# Nanobody variants against a Streptomyces anulatus acyl carrier protein

Target, the acyl carrier protein of Streptomyces anulatus: MSRTQHLRNMIEEQFLIEFDDELTERSDLFKAGVIDSFGYVQLLSSIEAEFSIQLKDEDFLKDILTSLESIDAFVAKKIAERGDR

Starting nanobody (VHH), numbered sequentially along the chain: EVQLVESGGGLVQPGGSLRLSCAASGFTFSDFGMSWVRQAPGKGLEWIGRIKKDGSTDYNPSLKSLVTISRDNSKNTLYLQMNSLRAEDTATYYCARELAINFPYLGIELVFLRYWGQGTTVTVSS

Computed backbone of the complex, before any changes:
Amino acid sequence: MSRTQHLRNMIEEQFLIEFDDELTERSDLFKAGVIDSFGYVQLLSSIEAEFSIQLKDEDFLKDILTSLESIDAFVAKKIAERGDR
Amino acid sequence: EVQLVESGGGLVQPGGSLRLSCAASGFTFSDFGMSWVRQAPGKGLEWIGRIKKDGSTDYNPSLKSLVTISRDNSKNTLYLQMNSLRAEDTATYYCARELAINFPYLGIELVFLRYWGQGTTVTVSS
């Protein structure tokens, strides 16, 4: 299963939604009412465990990731960096 | 590497007092709020209270007459003073470092307990 498909499945299962023509990979999940502040922190923690990456304080504090597309890009970046850890 | 190590647990008689310590390392202690949380055997987590970086405190209303939280920034140490202990206070006690996340578009701040110690066990028994 690809990283992108894995992330999609995690979000769909955690928040009980399905991505479609109206709720797309670029949709703002906060504005769509899919995710709230607690859900965001929980999702990042789940990603940390699932992809065996270690998130720093700054990863929680910098720009809030609002879409599947932005989350996927972030995870790809963290996986690329993981080789030194 | 953020590390928190609790100490000071043990066996104490009902009505007794106990002071727990939490030694912090791997971060600038004075920049962060801290919390105490406990878990009685077979029960869920119960938040005890917090101390902010400015030294002000907030307590679980059900426990506030029994506990006092303090910090010594020069020793990187968080304290929990407990008085008039009862059998129901038997638990593992954890310290946790706060992370405050601002969600400007939601107009809220979420305080998240990201780093936890291993815990110290307090047993209150006759």
């Amino acid at each position: 299963m690809s990283r992108t498909q894995h992330l999609r499945n995690m979000i769909e299962e955690q928040f009980l939604i399905e991505f479609d023509d109206e709720l797309t990979e670029r949709s703002d999940l906060f504005k769509a009412g899919v995710i709230d502040s607690f859900g965001y922190v929980q999702l990042l923690s789940s990603i940390e465990a699932e992809f065996s990456i270690q998130l720093k304080d700054e990863d929680f504090l910098k720009d809030i990731l609002t879409s599947l597309e932005s989350i996927d890009a972030f995870v790809a970046k963290k996986i690329a960096e993981r080789g030194d850890r | 590497e953020v590390q928190l190590v609790e100490s000071g647990g043990g066996l104490v008689q009902p009505g007794g007092s106990l002071r727990l310590s939490c030694a912090a390392s791997g971060f600038t202690f004075s920049d962060f709020g801290m919390s105490w949380v406990r878990q009685a055997p077979g029960k869920g987590l119960e938040w005890i209270g917090r101390i902010k970086k400015d030294g002000s405190t907030d307590y679980n209303p059900s426990l506030k007459s029994l506990v006092t939280i303090s910090r010594d920034n020069s020793k990187n140490t968080l304290y929990l003073q407990m008085n008039s202990l009862r059998a129901e206070d038997t638990a593992t006690y954890y310290c946790a470092r706060e992370l405050a996340i601002n969600f400007p578009y939601l107009g809220i701040e979420l305080v998240f307990l990201r780093y936890w110690g291993q815990g110290t066990t307090v047993t209150v028994s006759s």

All structures and effects on binding described here were computed rather than measured, and are best read as plausible estimates.

## Trial 1: R114→A

The binder mutation R114→A, in CDR3, was predicted to be deleterious relative to the starting sequence. The arginine had formed a salt bridge with target E48, hydrogen-bonded to the backbone of target L55 and packed against target F60. Alanine has neither the charge nor the reach for these interactions, and the variant could not be placed reliably on the target. R114 was retained.

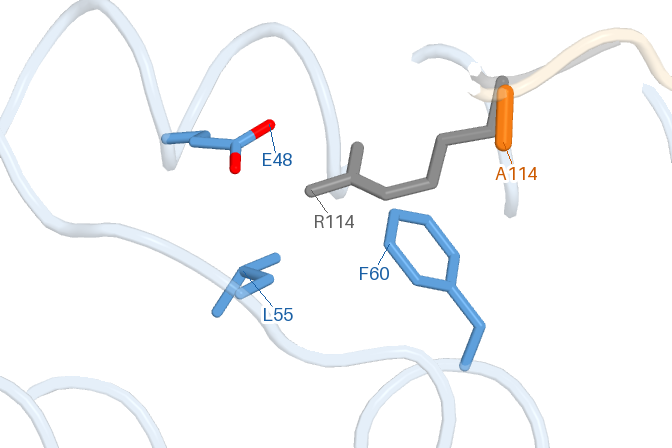
Binder R114→A, overlaid on the parent pose, with the old side chain in gray, the new one in orange and target E48, L55 and F60 in blue. Here and below, any dashes link polar atoms that lie close in one sampled model; the text follows the consensus of the predictions, so the two can differ.

## Trial 2: R114→V

With R114→V, the binder underperformed the parent sequence in silico. Valine offers more hydrophobic surface than alanine, but again no dependable binding pose emerged. A short, branched hydrocarbon presumably could not stand in for the polar interactions with target E48 and the L55 backbone, and the mutation was dropped.

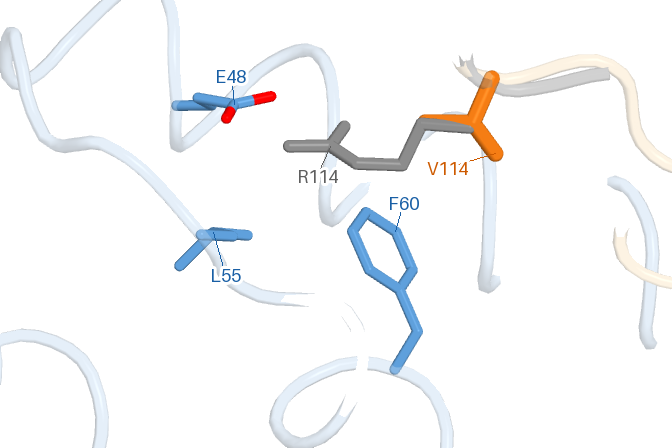
Binder R114→V, superimposed on the parent pose, beside target E48, L55 and F60.

## Trial 3: F112→W

F112→W, in the binder's CDR3, gave a large predicted gain. Tryptophan packed against the same helical target residues as phenylalanine, V41 and F60, while binder R114 acquired a salt bridge with target D57. The broader indole ring may have filled this hydrophobic patch more completely and helped position the nearby arginine. This variant became the parent sequence.

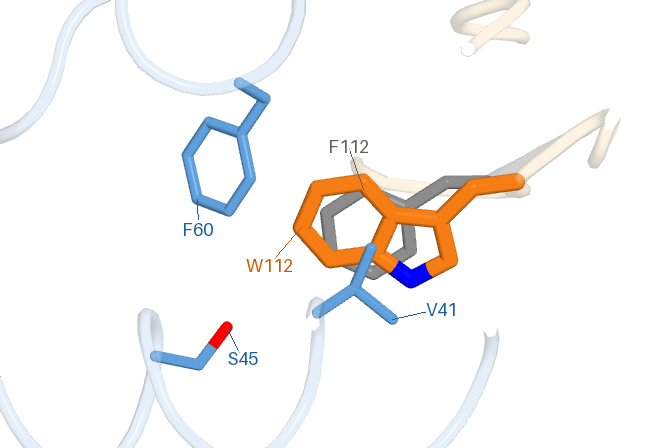
Binder F112→W with target V41, S45 and F60.

## Trial 4: W112→I

The binder mutation W112→I was computed to be strongly unfavorable. Isoleucine still lay against target V41 and F60, but the salt bridge between binder R114 and target D57 disappeared. Reaching the same hydrophobic partners was apparently not enough, which suggested that the size and flat shape of the ring mattered. W112 was kept.

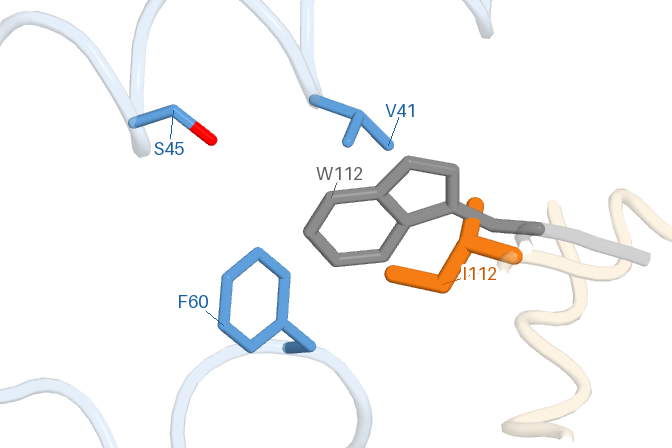
Binder W112→I alongside target V41, S45 and F60.

## Trial 5: F32→N

F32→N, in CDR1, made the nanobody much less likely to bind, by the model. The phenylalanine had only grazed target D57, yet the asparagine variant had no reliable pose. So marginal a contact did not explain the result, although the ring may have supported the binder's own loop structure. The parent sequence was unchanged.

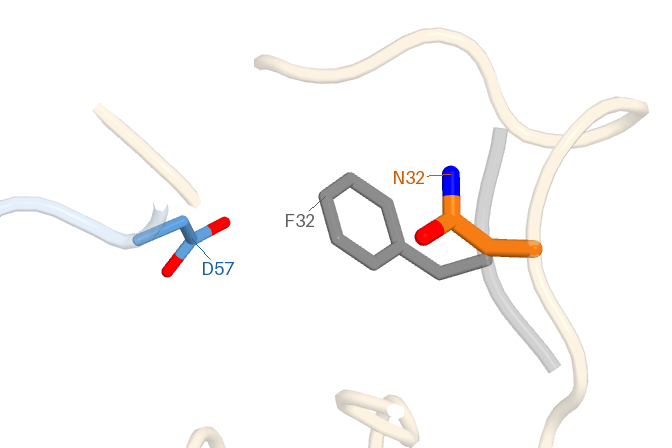
Binder F32→N near target D57.

## Trial 6: R114→A

Made in the binder carrying W112, R114→A produced a large predicted loss. Here the arginine had paired with target D57 as well as E48, besides contacting the L55 backbone and F60, and without it the model could not settle on a complex. The penalty exceeded that in trial 1, possibly because the arginine now contributed more. The mutation was discarded.

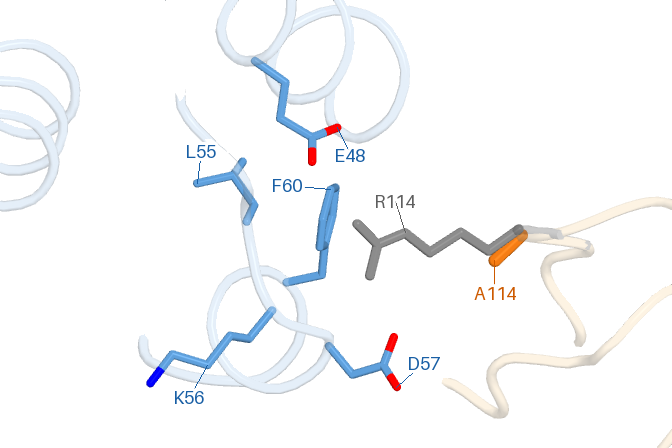
Binder R114→A, overlaid on the parent pose, with target E48, L55, K56, D57 and F60.

## Trial 7: W112→L

The W112→L binder underperformed the parent sequence by a wide margin in silico. Whereas tryptophan had rested on target V41 and F60, leucine left the binding arrangement uncertain. Together with the isoleucine result, this pointed to a need for a large aromatic surface that these smaller aliphatic groups could not supply. Tryptophan stayed in place.

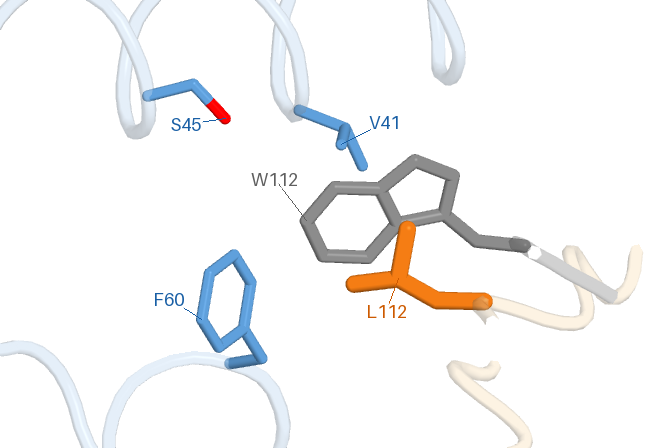
Binder W112→L with target V41, S45 and F60.

## Trial 8: I108→E

I108→E, in the binder's CDR3, was predicted to be beneficial. Isoleucine had made only glancing contact with target S37, whereas glutamate formed a hydrogen bond with it. A carboxylate is a good hydrogen-bond acceptor and probably suited this polar helical residue better than a hydrocarbon did. E108 was carried forward with W112.

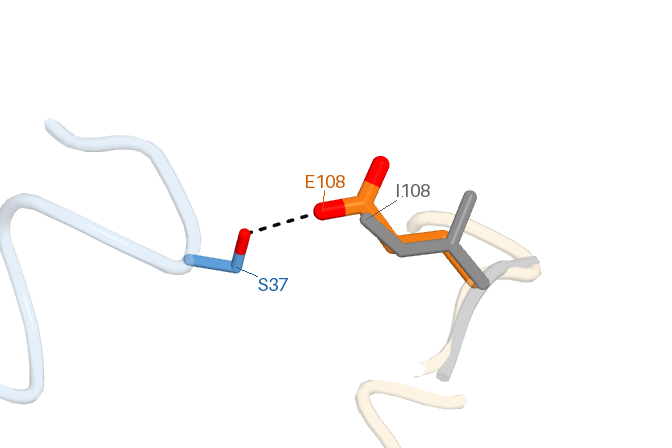
Binder I108→E next to target S37.

## Trial 9: L110→N

A large predicted loss followed the binder mutation L110→N, in CDR3. Leucine had packed against target S37 and V41, and no trustworthy pose was obtained with asparagine. The two side chains are similar in size, so the likely cause was the placement of a polar amide against the nonpolar target V41. L110 was retained.

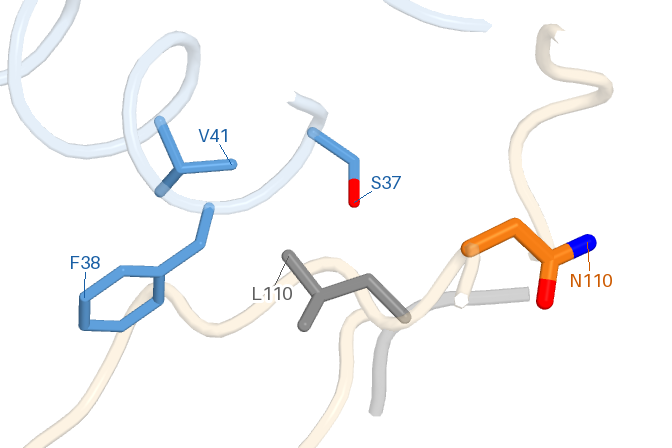
Binder L110→N with target S37, F38 and V41.

## Trial 10: Y105→M

With Y105→M in CDR3, the binder outperformed the parent sequence in silico. Tyrosine had leaned on target K31, while methionine instead contacted target F30 and I64. Its flexible, nonpolar side chain may have fitted these hydrophobic residues well enough to outweigh an accompanying loss of packing between binder L99 and target F60. M105 joined E108 and W112 in the parent sequence.

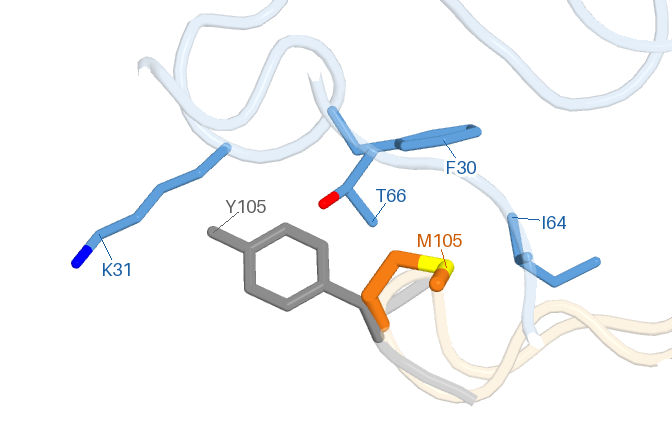
Binder Y105→M among target F30, K31, I64 and T66.

## Trial 11: R114→E

The binder mutation R114→E was predicted to be highly deleterious. Arginine had bridged the acidic target residues E48 and D57, and the glutamate variant could not be positioned with confidence. Reversing the charge probably replaced attraction with repulsion, and it also removed the side-chain donor for the target L55 backbone. The mutation was not kept.

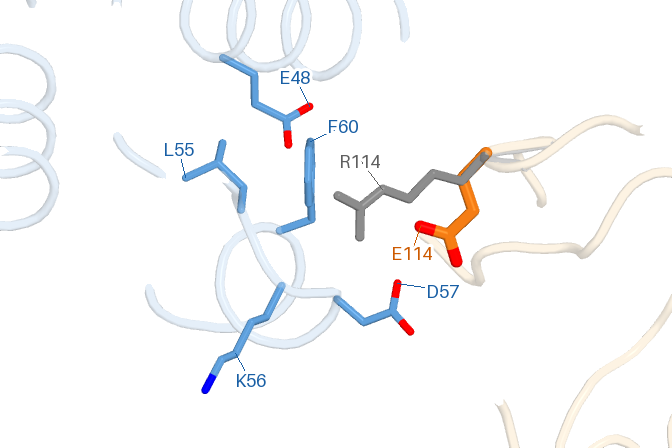
Binder R114→E, superimposed on the parent pose, with target E48, L55, K56, D57 and F60.

## Trial 12: Y115→L

Y115→L, in CDR3, left the nanobody less likely to bind, by the model. Tyrosine had brushed target D57, and leucine made no consistent target contact. Binder L99 regained its packing on target F60, but binder I101 lost contact with target L61 and binder R114 lost its salt bridge with target D57. The tyrosine may therefore have acted indirectly, by holding the loop in shape, and it was retained.

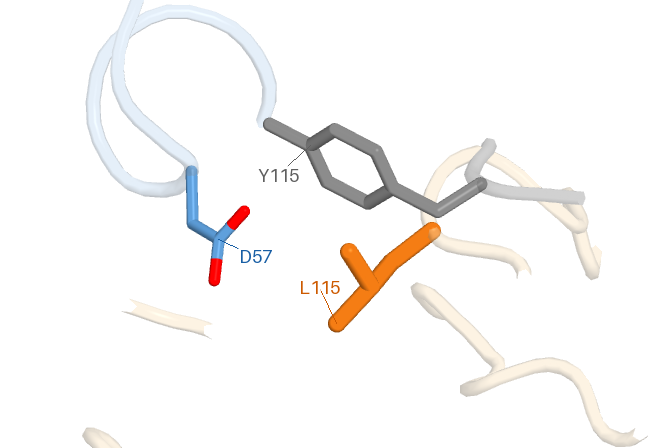
Binder Y115→L near target D57.

## Trial 13: L110→F

The binder mutation L110→F was predicted to be roughly neutral. Phenylalanine preserved the packing against target S37 and V41 and also reached target F38. The site thus seemed to tolerate a larger hydrophobic group, in contrast to the polar asparagine, but the added contact brought no clear advantage. The parent sequence kept leucine.

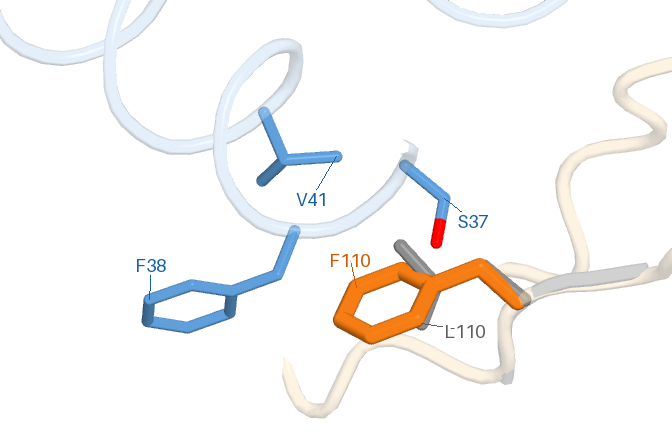
Binder L110→F beside target S37, F38 and V41.

## Trial 14: R114→K

R114→K in the binder was computed to be unfavorable. Lysine still packed against target F60, and binder L99 recovered its own contact there, but the salt bridges with target E48 and D57 and the hydrogen bond to the L55 backbone were lost. Positive charge alone appeared insufficient, perhaps because arginine's longer side chain and planar guanidinium group can engage several acceptors at once. Arginine was kept.

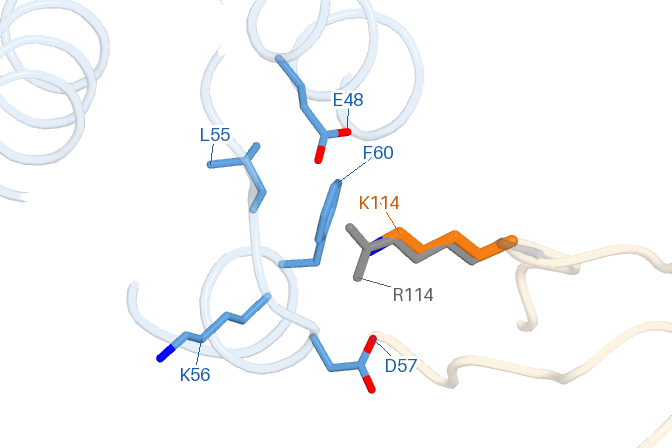
Binder R114→K with target E48, L55, K56, D57 and F60.

## Trial 15: L99→V

The CDR3 mutation L99→V caused a large predicted loss for the binder. Leucine had packed against target D57 and L61, whereas the shorter valine only skimmed D57, F60 and L61. Binder I101 also lost its contact with target L61, and binder R114 its salt bridge with target D57. Leucine's extra length may have been needed to seat this part of the loop, and the mutation was rejected.

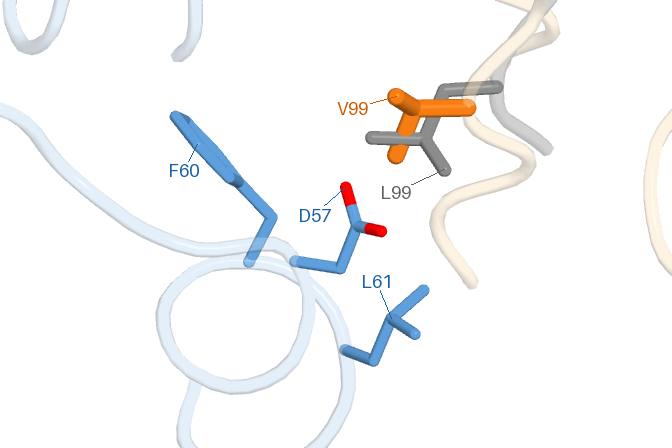
Binder L99→V alongside target D57, F60 and L61.

## Trial 16: R114→A

In the binder carrying M105, E108 and W112, R114→A was computed to be strongly unfavorable. Removing the side chain that had engaged target E48, L55, D57 and F60 once more left no credible pose. The interactions made by binder M105 and E108 evidently could not compensate, and the parent sequence stood.

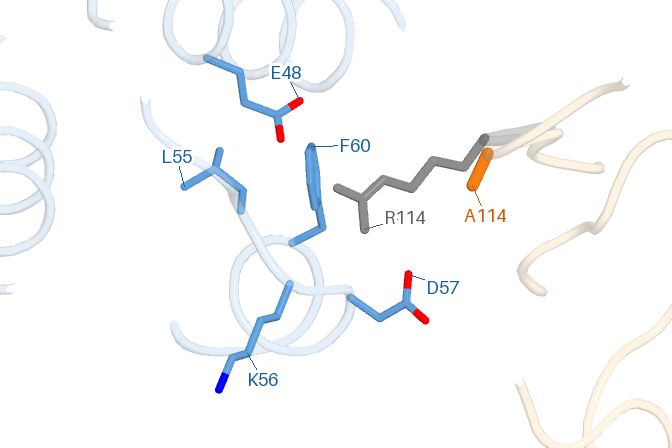
Binder R114→A, overlaid on the parent pose, near target E48, L55, K56, D57 and F60.

## Trial 17: R114→H

R114→H made the nanobody far less likely to bind, by the model. Histidine stayed against target F60, which binder L99 also contacted again, but it lacked arginine's polar interactions with target E48, D57 and the L55 backbone. Its contacts resembled those of lysine, so the heavier penalty may have reflected histidine being mostly uncharged at neutral pH. R114 was retained.

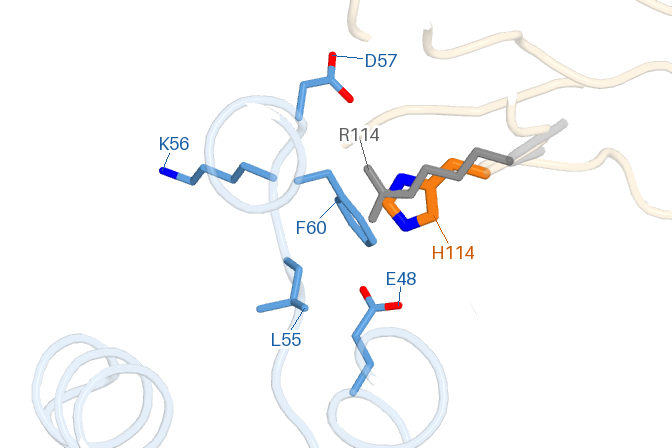
Binder R114→H with target E48, L55, K56, D57 and F60.

## Final design and target preferences

The best design combined Y105→M, I108→E and F112→W. It far outperformed the starting nanobody in silico, and its interface was modelled with confidence.

Final sequence: EVQLVESGGGLVQPGGSLRLSCAASGFTFSDFGMSWVRQAPGKGLEWIGRIKKDGSTDYNPSLKSLVTISRDNSKNTLYLQMNSLRAEDTATYYCARELAINFPMLGEELVWLRYWGQGTTVTVSS

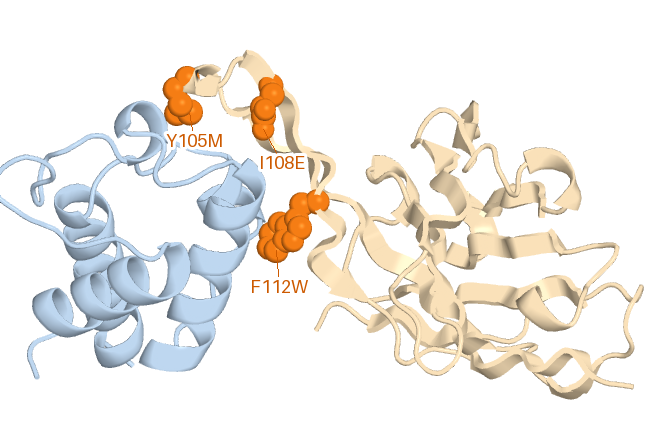
The whole final complex, with the target in pale blue, the binder in pale orange and the mutated side chains M105, E108 and W112 as orange spheres.

The predictions favored a CDR3 that covered the target's hydrophobic surface and supplied matching partners for its polar residues. Against target V41 and F60, binder position 112 did best with tryptophan. Position 110 accepted leucine or phenylalanine against target S37 and V41, position 99 favored leucine's reach toward target D57 and L61, and methionine at 105 suited target F30 and I64. Binder I101 packed against target F60 and L61, and binder F103 and L106 around target F30 and S37, although these positions were never varied.

Among the polar interactions, the model preferred arginine at binder position 114 to every replacement tried, probably because it linked target E48, D57 and the L55 backbone while resting on F60. It also favored glutamate at 108 as a hydrogen-bond partner for target S37. Binder R97 paired with target D57 but was not tested.

The predictions argued against replacing binder R114, even with lysine, and against smaller aliphatic residues at 112, a polar amide at 110 or a shorter side chain at 99. They also favored keeping the aromatic binder residues F32 and Y115, whose replacement was computed to be costly even though they scarcely contacted the target.